The target was S-adenosylmethionine decarboxylase proenzyme from Thermoplasmatales.

Target sequence: MEVGVGIHIIADFYGVDSELIATTERMYPIIEGAVEYGRLTKISSDYYQFRPKGASGIVLLAESHLSFHTWPEYGLVTLDIYTCGDPKTADDAFAYLVDKLRPTSISTRKIVRGDMIEEAGENQIEEAALH

Starting binder: GEEEEEREESEREARPLLASTEIRLYEKFLRGEISASQYAQRTLEIIRYLKRNPDLDIEEFARFPASILSRN

All structures and binding effects described here, however plausible, were computed rather than measured.

## Trial 1: position 30

The variant assessed carried L to R at binder position 30, and its predicted binding was stronger than the starting design's. Neither side chain made steady target contact, so local contacts did not explain the gain. Elsewhere on helix 1, binder E4 and E8 newly engaged target R51, and binder E11 met target F50. This variant became the baseline.

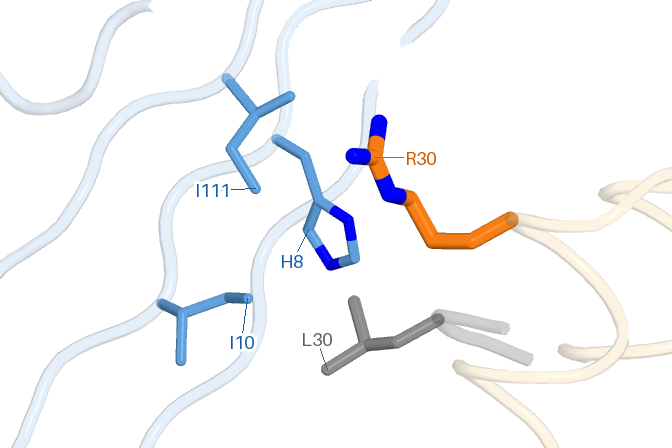
L to R at position 30, with the old side chain gray, the new one orange, and target H8, I10 and I111 blue. Throughout, dashed lines are the polar contacts of just the one model drawn; the text goes by what most predictions agree on, which may be fewer bonds.

## Trial 2: positions 18 and 39

Adopting L to F at position 18 and Y to L at position 39 was predicted to hold the target far more weakly. Binder L18 had rested against target F50 and H69, while binder Y39 had touched target H65 and hydrogen-bonded to D80. The variant could not be placed reliably, leaving the cause unclear, and was dropped.

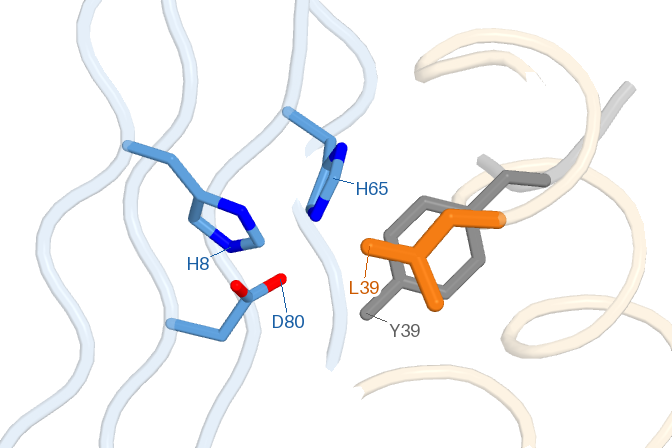
Y to L at position 39, beside target H8, H65 and D80.

## Trial 3: positions 26 and 40

The binder bearing Y to N at position 26 and A to G at position 40 was modelled as sticking better than the baseline. Packing of binder Y26 against target H8 and I10, and of binder A40 against target H65, gave way to glancing contacts. These losses did not explain the improvement. Both substitutions were kept.

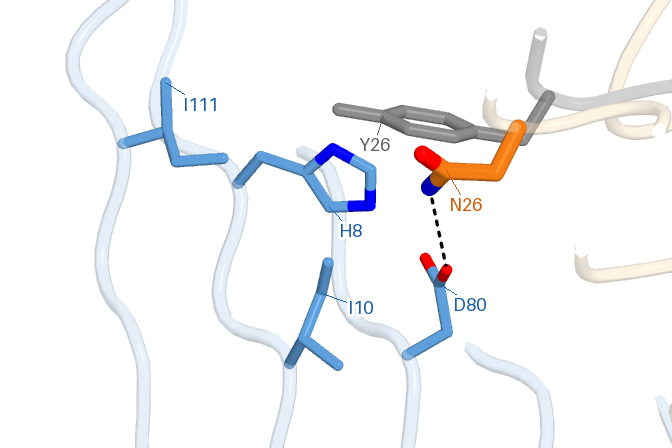
Y to N at position 26, beside target H8, I10, D80 and I111.

## Trial 4: positions 44 and 50

With L to I at position 44 and L to E at position 50, binding was expected to be much poorer. On helix 2, binder L44 had covered target D46, I58 and L60, and binder L50 had met target Y48 and F50. No dependable complex emerged, but branching near the helix backbone or a charge beside aromatic rings may have hurt. Neither substitution was kept.

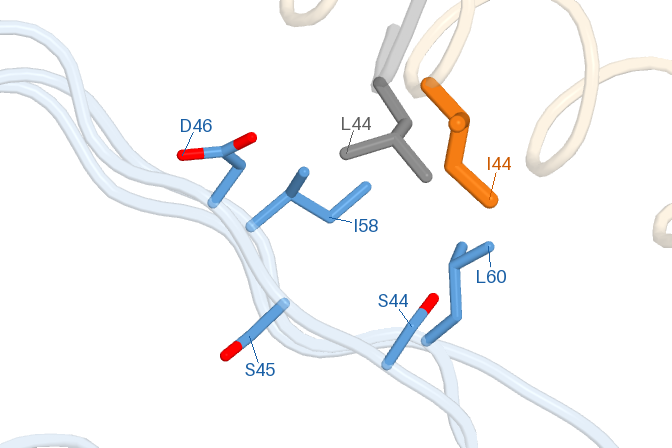
L to I at position 44, overlaid on the earlier pose near target D46, I58 and L60.

## Trial 5: positions 18, 26 and 29

Relative to the baseline, L to N at position 18, N to Y at position 26 and F to D at position 29 made the computed interaction far weaker. Binder L18 had contacted target F50 and H69, and binder F29 target H8, Y82 and R113. Polar replacements may have suited these largely aromatic patches poorly, though the variant's placement was uncertain. The baseline stood.

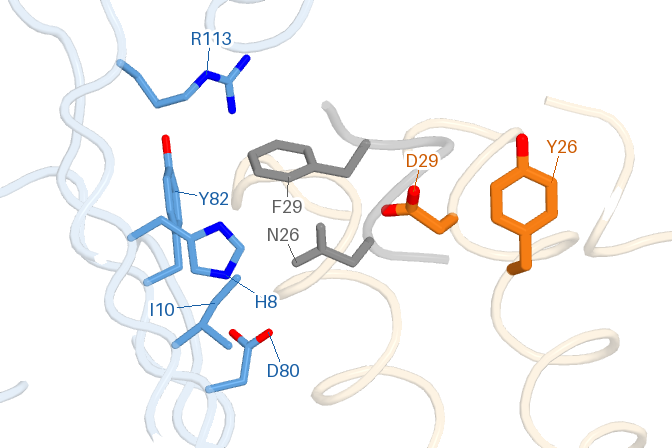
F to D at position 29 and N to Y at position 26, overlaid on the earlier pose near target H8, D80 and Y82.

## Trial 6: positions 11 and 43

This variant carried E to Q at position 11 and T to I at position 43, and its predicted binding was on par with the baseline's. Binder Q11 lost the salt bridge to target R51 but preserved the packing and hydrogen bonds, suggesting that the charge was dispensable. Binder I43 met target I58, as threonine had. Neither substitution was carried forward.

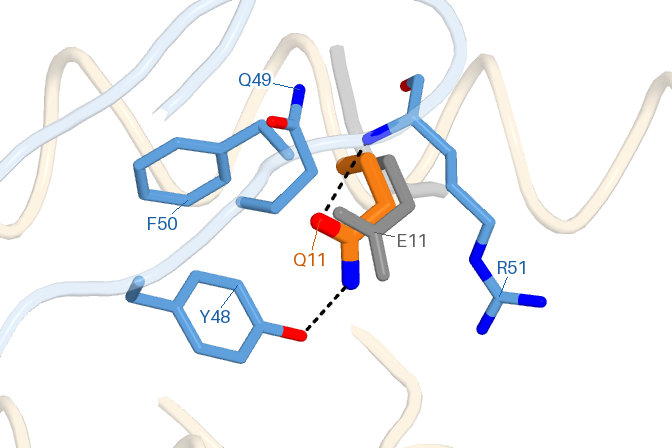
E to Q at position 11, beside target Y48, F50 and R51.

## Trial 7: positions 14, 30 and 51

Adopting A to I at position 14, R to T at position 30 and K to R at position 51 gave a tighter predicted hold on the target. Binder I14 settled against target F50, which alanine had only grazed. Binder T30 removed a positive charge near target R109, and binder R51 added contact with target Y47 while still pairing with D46. Any of these could have helped, and all three entered the baseline.

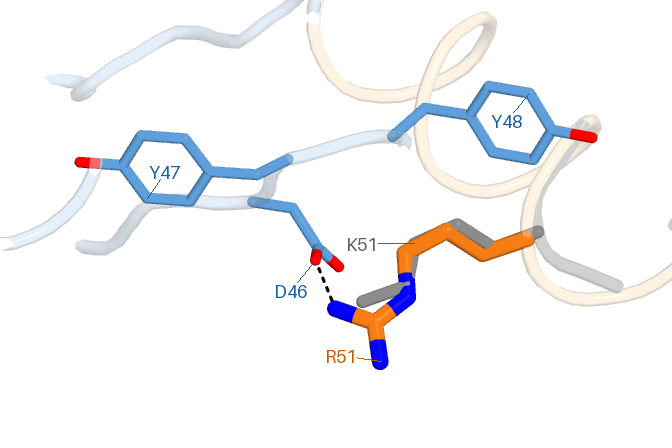
K to R at binder position 51, beside target D46, Y47 and Y48.

## Trial 8: positions 18 and 43

The binder bearing L to F at position 18 and T to I at position 43 was predicted to stick worse than the baseline. Binder F18 kept target H69 but traded F50 for S56, while position 43 stayed on target I58. The larger ring may have fitted poorly, although it was not tested alone. Both substitutions were dropped.

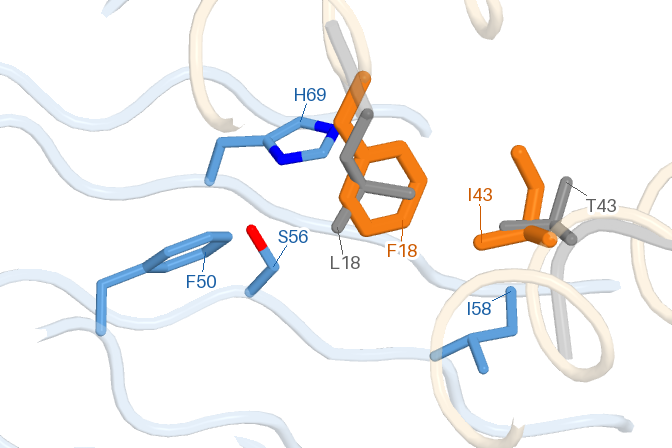
L to F at position 18 and T to I at position 43, beside target F50, S56, I58 and H69.

## Trial 9: positions 11, 18 and 26

With E to L at position 11, L to P at position 18 and N to I at position 26, much poorer binding was expected. The new side chains could not reproduce the hydrogen bonds from binder E11 to target Y48 and R51, or from binder N26 to target H8 and D80. Proline may also have distorted helix 1. No reliable bound structure was obtained, and the baseline remained.

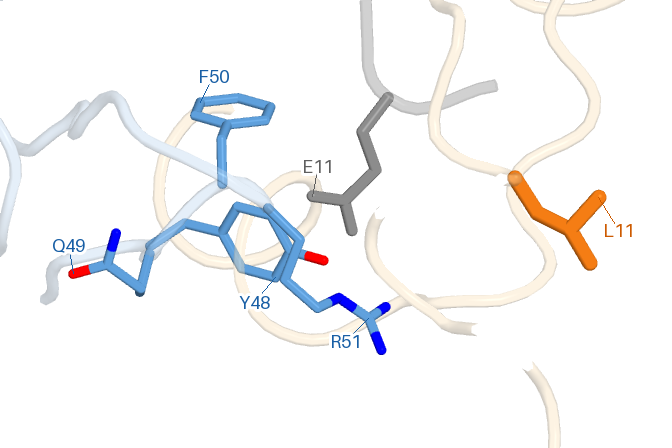
E to L at position 11, overlaid on the earlier pose near target Y48, F50 and R51.

## Trial 10: positions 44 and 48

Compared with the baseline, L to R at position 44 and R to Q at position 48 greatly weakened the modelled interaction. The salt bridge to target D46 passed from binder position 48 to 44, putting a charge against hydrophobic target I58 and L60, perhaps a costly exchange. Neither substitution was retained.

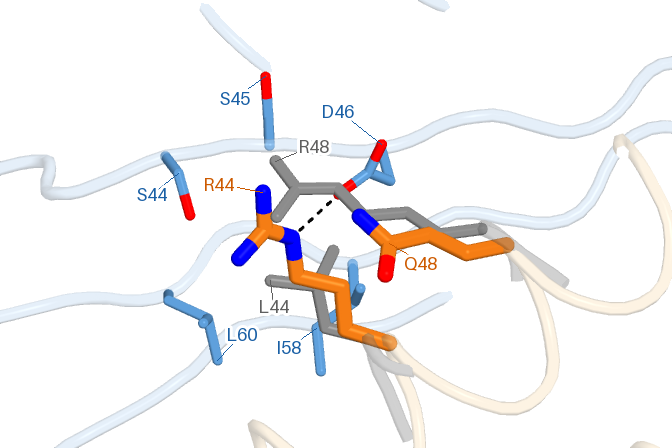
L to R at position 44 and R to Q at position 48, beside target D46, I58 and L60.

## Trial 11: positions 16 and 47

The variant with P to L at position 16 and I to F at position 47 had far weaker predicted binding than the baseline. Position 16 still touched target W71. Binder F47 left target Y47 and I58 for Y48 and S56, and binder E11 lost its hydrogen bond to target Y48, possibly through crowding by the ring. The variant was set aside.

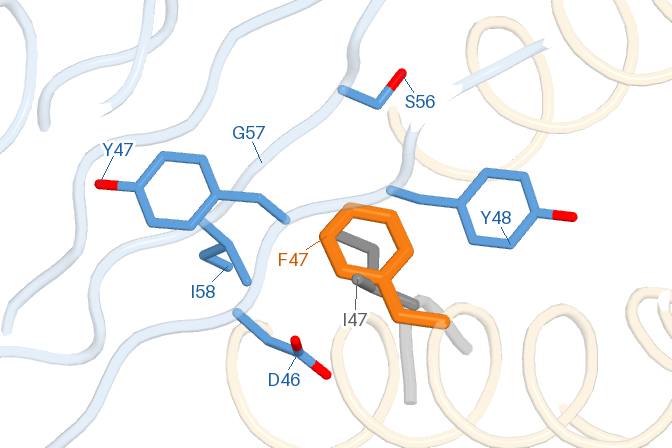
I to F at position 47, beside target Y47, Y48, S56 and I58.

## Trial 12: positions 15, 29 and 51

Adopting R to Q at position 15, F to A at position 29 and R to K at position 51 was computed to hold the target about equally tightly. Binder Q15 gave up a salt bridge to target E73 but hydrogen-bonded to target S56 and the backbones of A55 and T70. Binder A29 and K51 both lost packing, so gains and losses may have cancelled. The baseline was unchanged.

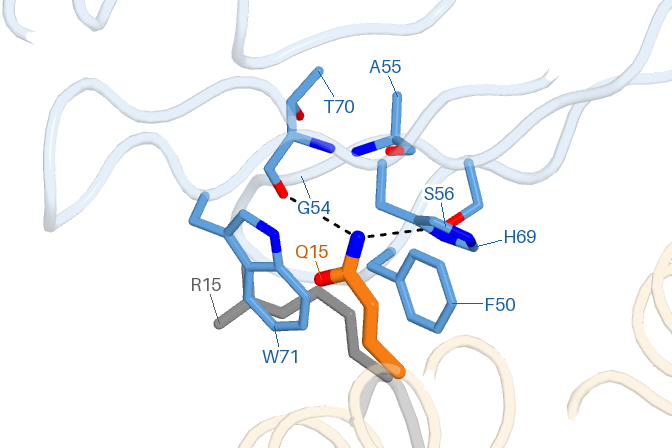
R to Q at position 15 near target A55, S56 and T70, with the old binder overlaid on the new pose.

## Trial 13: positions 29, 39 and 48

The binder bearing F to Y at position 29, Y to R at position 39 and R to Q at position 48 was modelled as sticking far worse. Binder R39 formed a salt bridge with target D80, but binder Q48 lost the one with target D46, and binder Y29 no longer met target Y82. The new pairing apparently could not compensate, and none was kept.

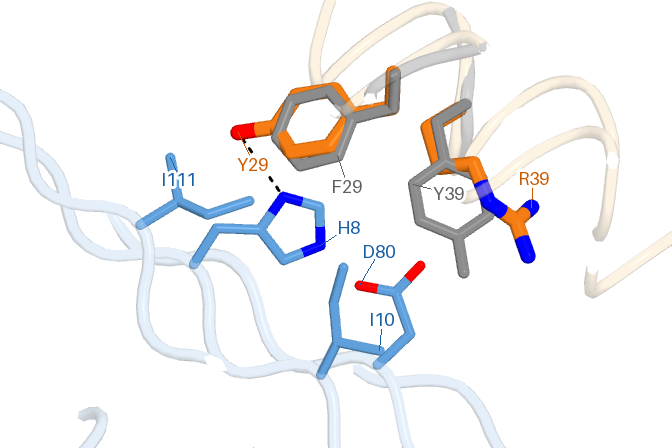
F to Y at position 29 and Y to R at position 39 near target H8 and D80, with the old binder overlaid on the new pose.

## Trial 14: positions 8, 36 and 44

With E to W at position 8, A to M at position 36 and L to E at position 44, predicted binding was much poorer. Binder W8 stayed on target R51 and P52, and binder M36 reached beyond target Y82 to E63, S64 and C84. Binder E44 hydrogen-bonded to target S44 but brought negative charge beside target D46, I58 and L60, where repulsion and burial could have been costly. The baseline stood.

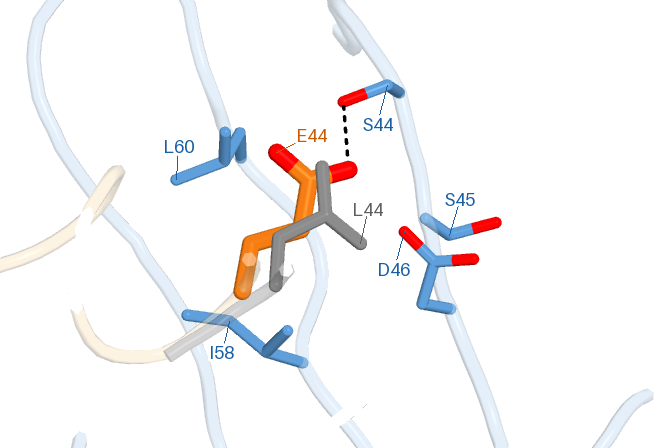
L to E at position 44, beside target S44, D46, I58 and L60.

## Trial 15: positions 39 and 51

Relative to the baseline, Y to A at position 39 and R to K at position 51 strengthened the predicted interaction. Binder A39 only brushed target H65 and lost the hydrogen bond to D80. Binder K51 kept the salt bridge to target D46 but released Y47. The contacts offered no clear reason for the gain. Both substitutions were carried forward.

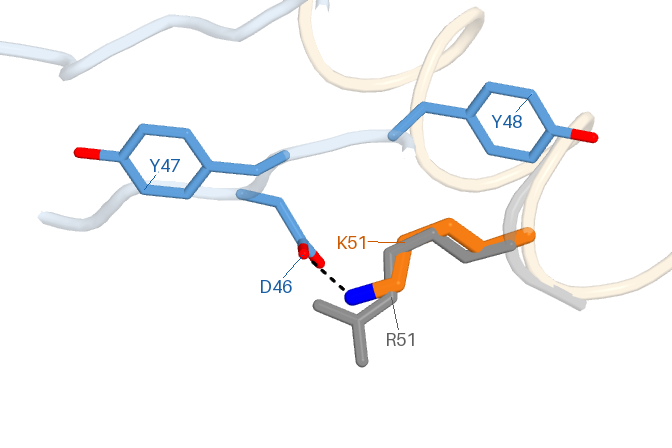
R to K at binder position 51, beside target D46, Y47 and Y48.

## Trial 16: positions 22 and 41

Here the variant carried E to D at position 22 and Q to E at position 41, and its computed binding was stronger than the baseline's. The shorter binder D22 kept hydrogen bonds to target S67 and H69, nestled against H69, and no longer lay close to target D80, which may have eased repulsion. Position 41 still only skimmed target L60. Both substitutions were kept.

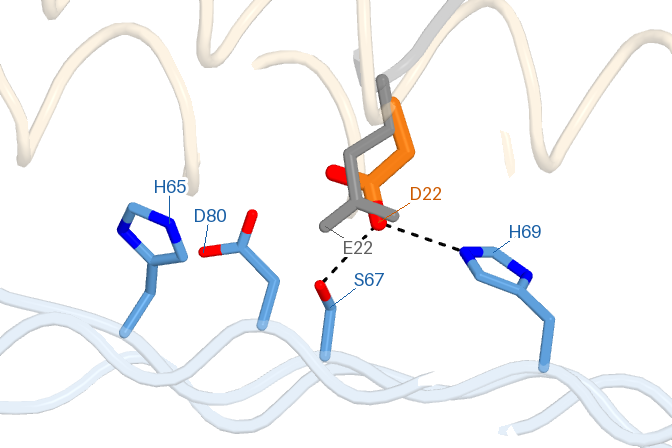
E to D at position 22, beside target S67, H69 and D80.

## Trial 17: positions 11, 16 and 30

Adopting E to Q at position 11, P to D at position 16 and T to R at position 30 was predicted to hold the target more tightly. Binder D16 gained a hydrogen bond to target W71, and binder R30 gained one to target H8 while lying against I111. Together these may have outweighed binder Q11's lost salt bridge to target R51 and hydrogen bond to Y48. All three were retained.

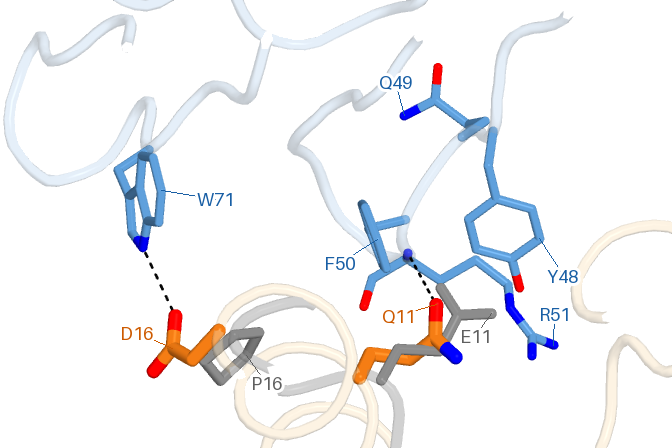
E to Q at position 11 and P to D at position 16, beside target Y48, F50, R51 and W71.

## Overall result

The best design came from trial 17, with a confidently modelled interface and far stronger predicted binding than the start.

Final binder: GEEEEEREESQREIRDLLASTDIRLNEKFRRGEISASQAGERTLEIIRYLKRNPDLDIEEFARFPASILSRN

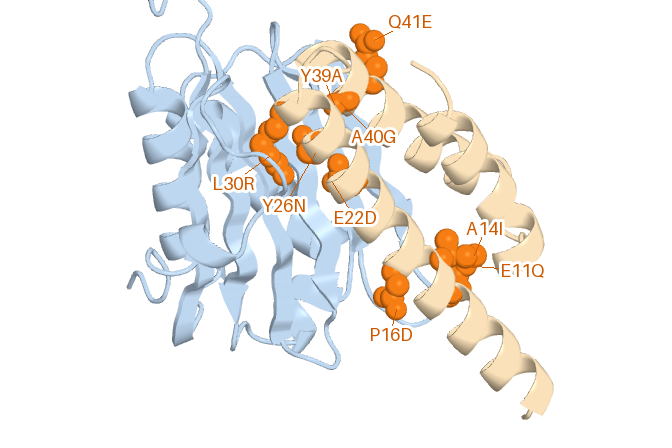
The final complex, with the target pale blue, the binder pale orange, and side chains that differ from the start as orange spheres.

## What the predictions favored

Most substitutions were tested in groups, so preferences at single positions remained inferences.

On binder helix 1, the predictions favored hydrophobic side chains against the target's rings: binder I14 on target F50, L18 on target H69, and F29 on target H8 and Y82. Polar partners lay between them, with short binder D22 and N26 hydrogen-bonding around target S67, H69 and D80, and binder D16 and R30 reaching target W71 and H8. Position 11 appeared to accept E or Q, and position 15 R or Q.

On helix 2, they favored aliphatic L44 and I47 over the patch around target I58, and positive residues at binder positions 48 and 51 for target D46. Small side chains sufficed at positions 39 and 40.

The predictions argued against charge at binder position 44, an aromatic ring at 47, glutamate at 50, losing R48 or replacing L18, each of which appeared only in variants with weaker modelled binding.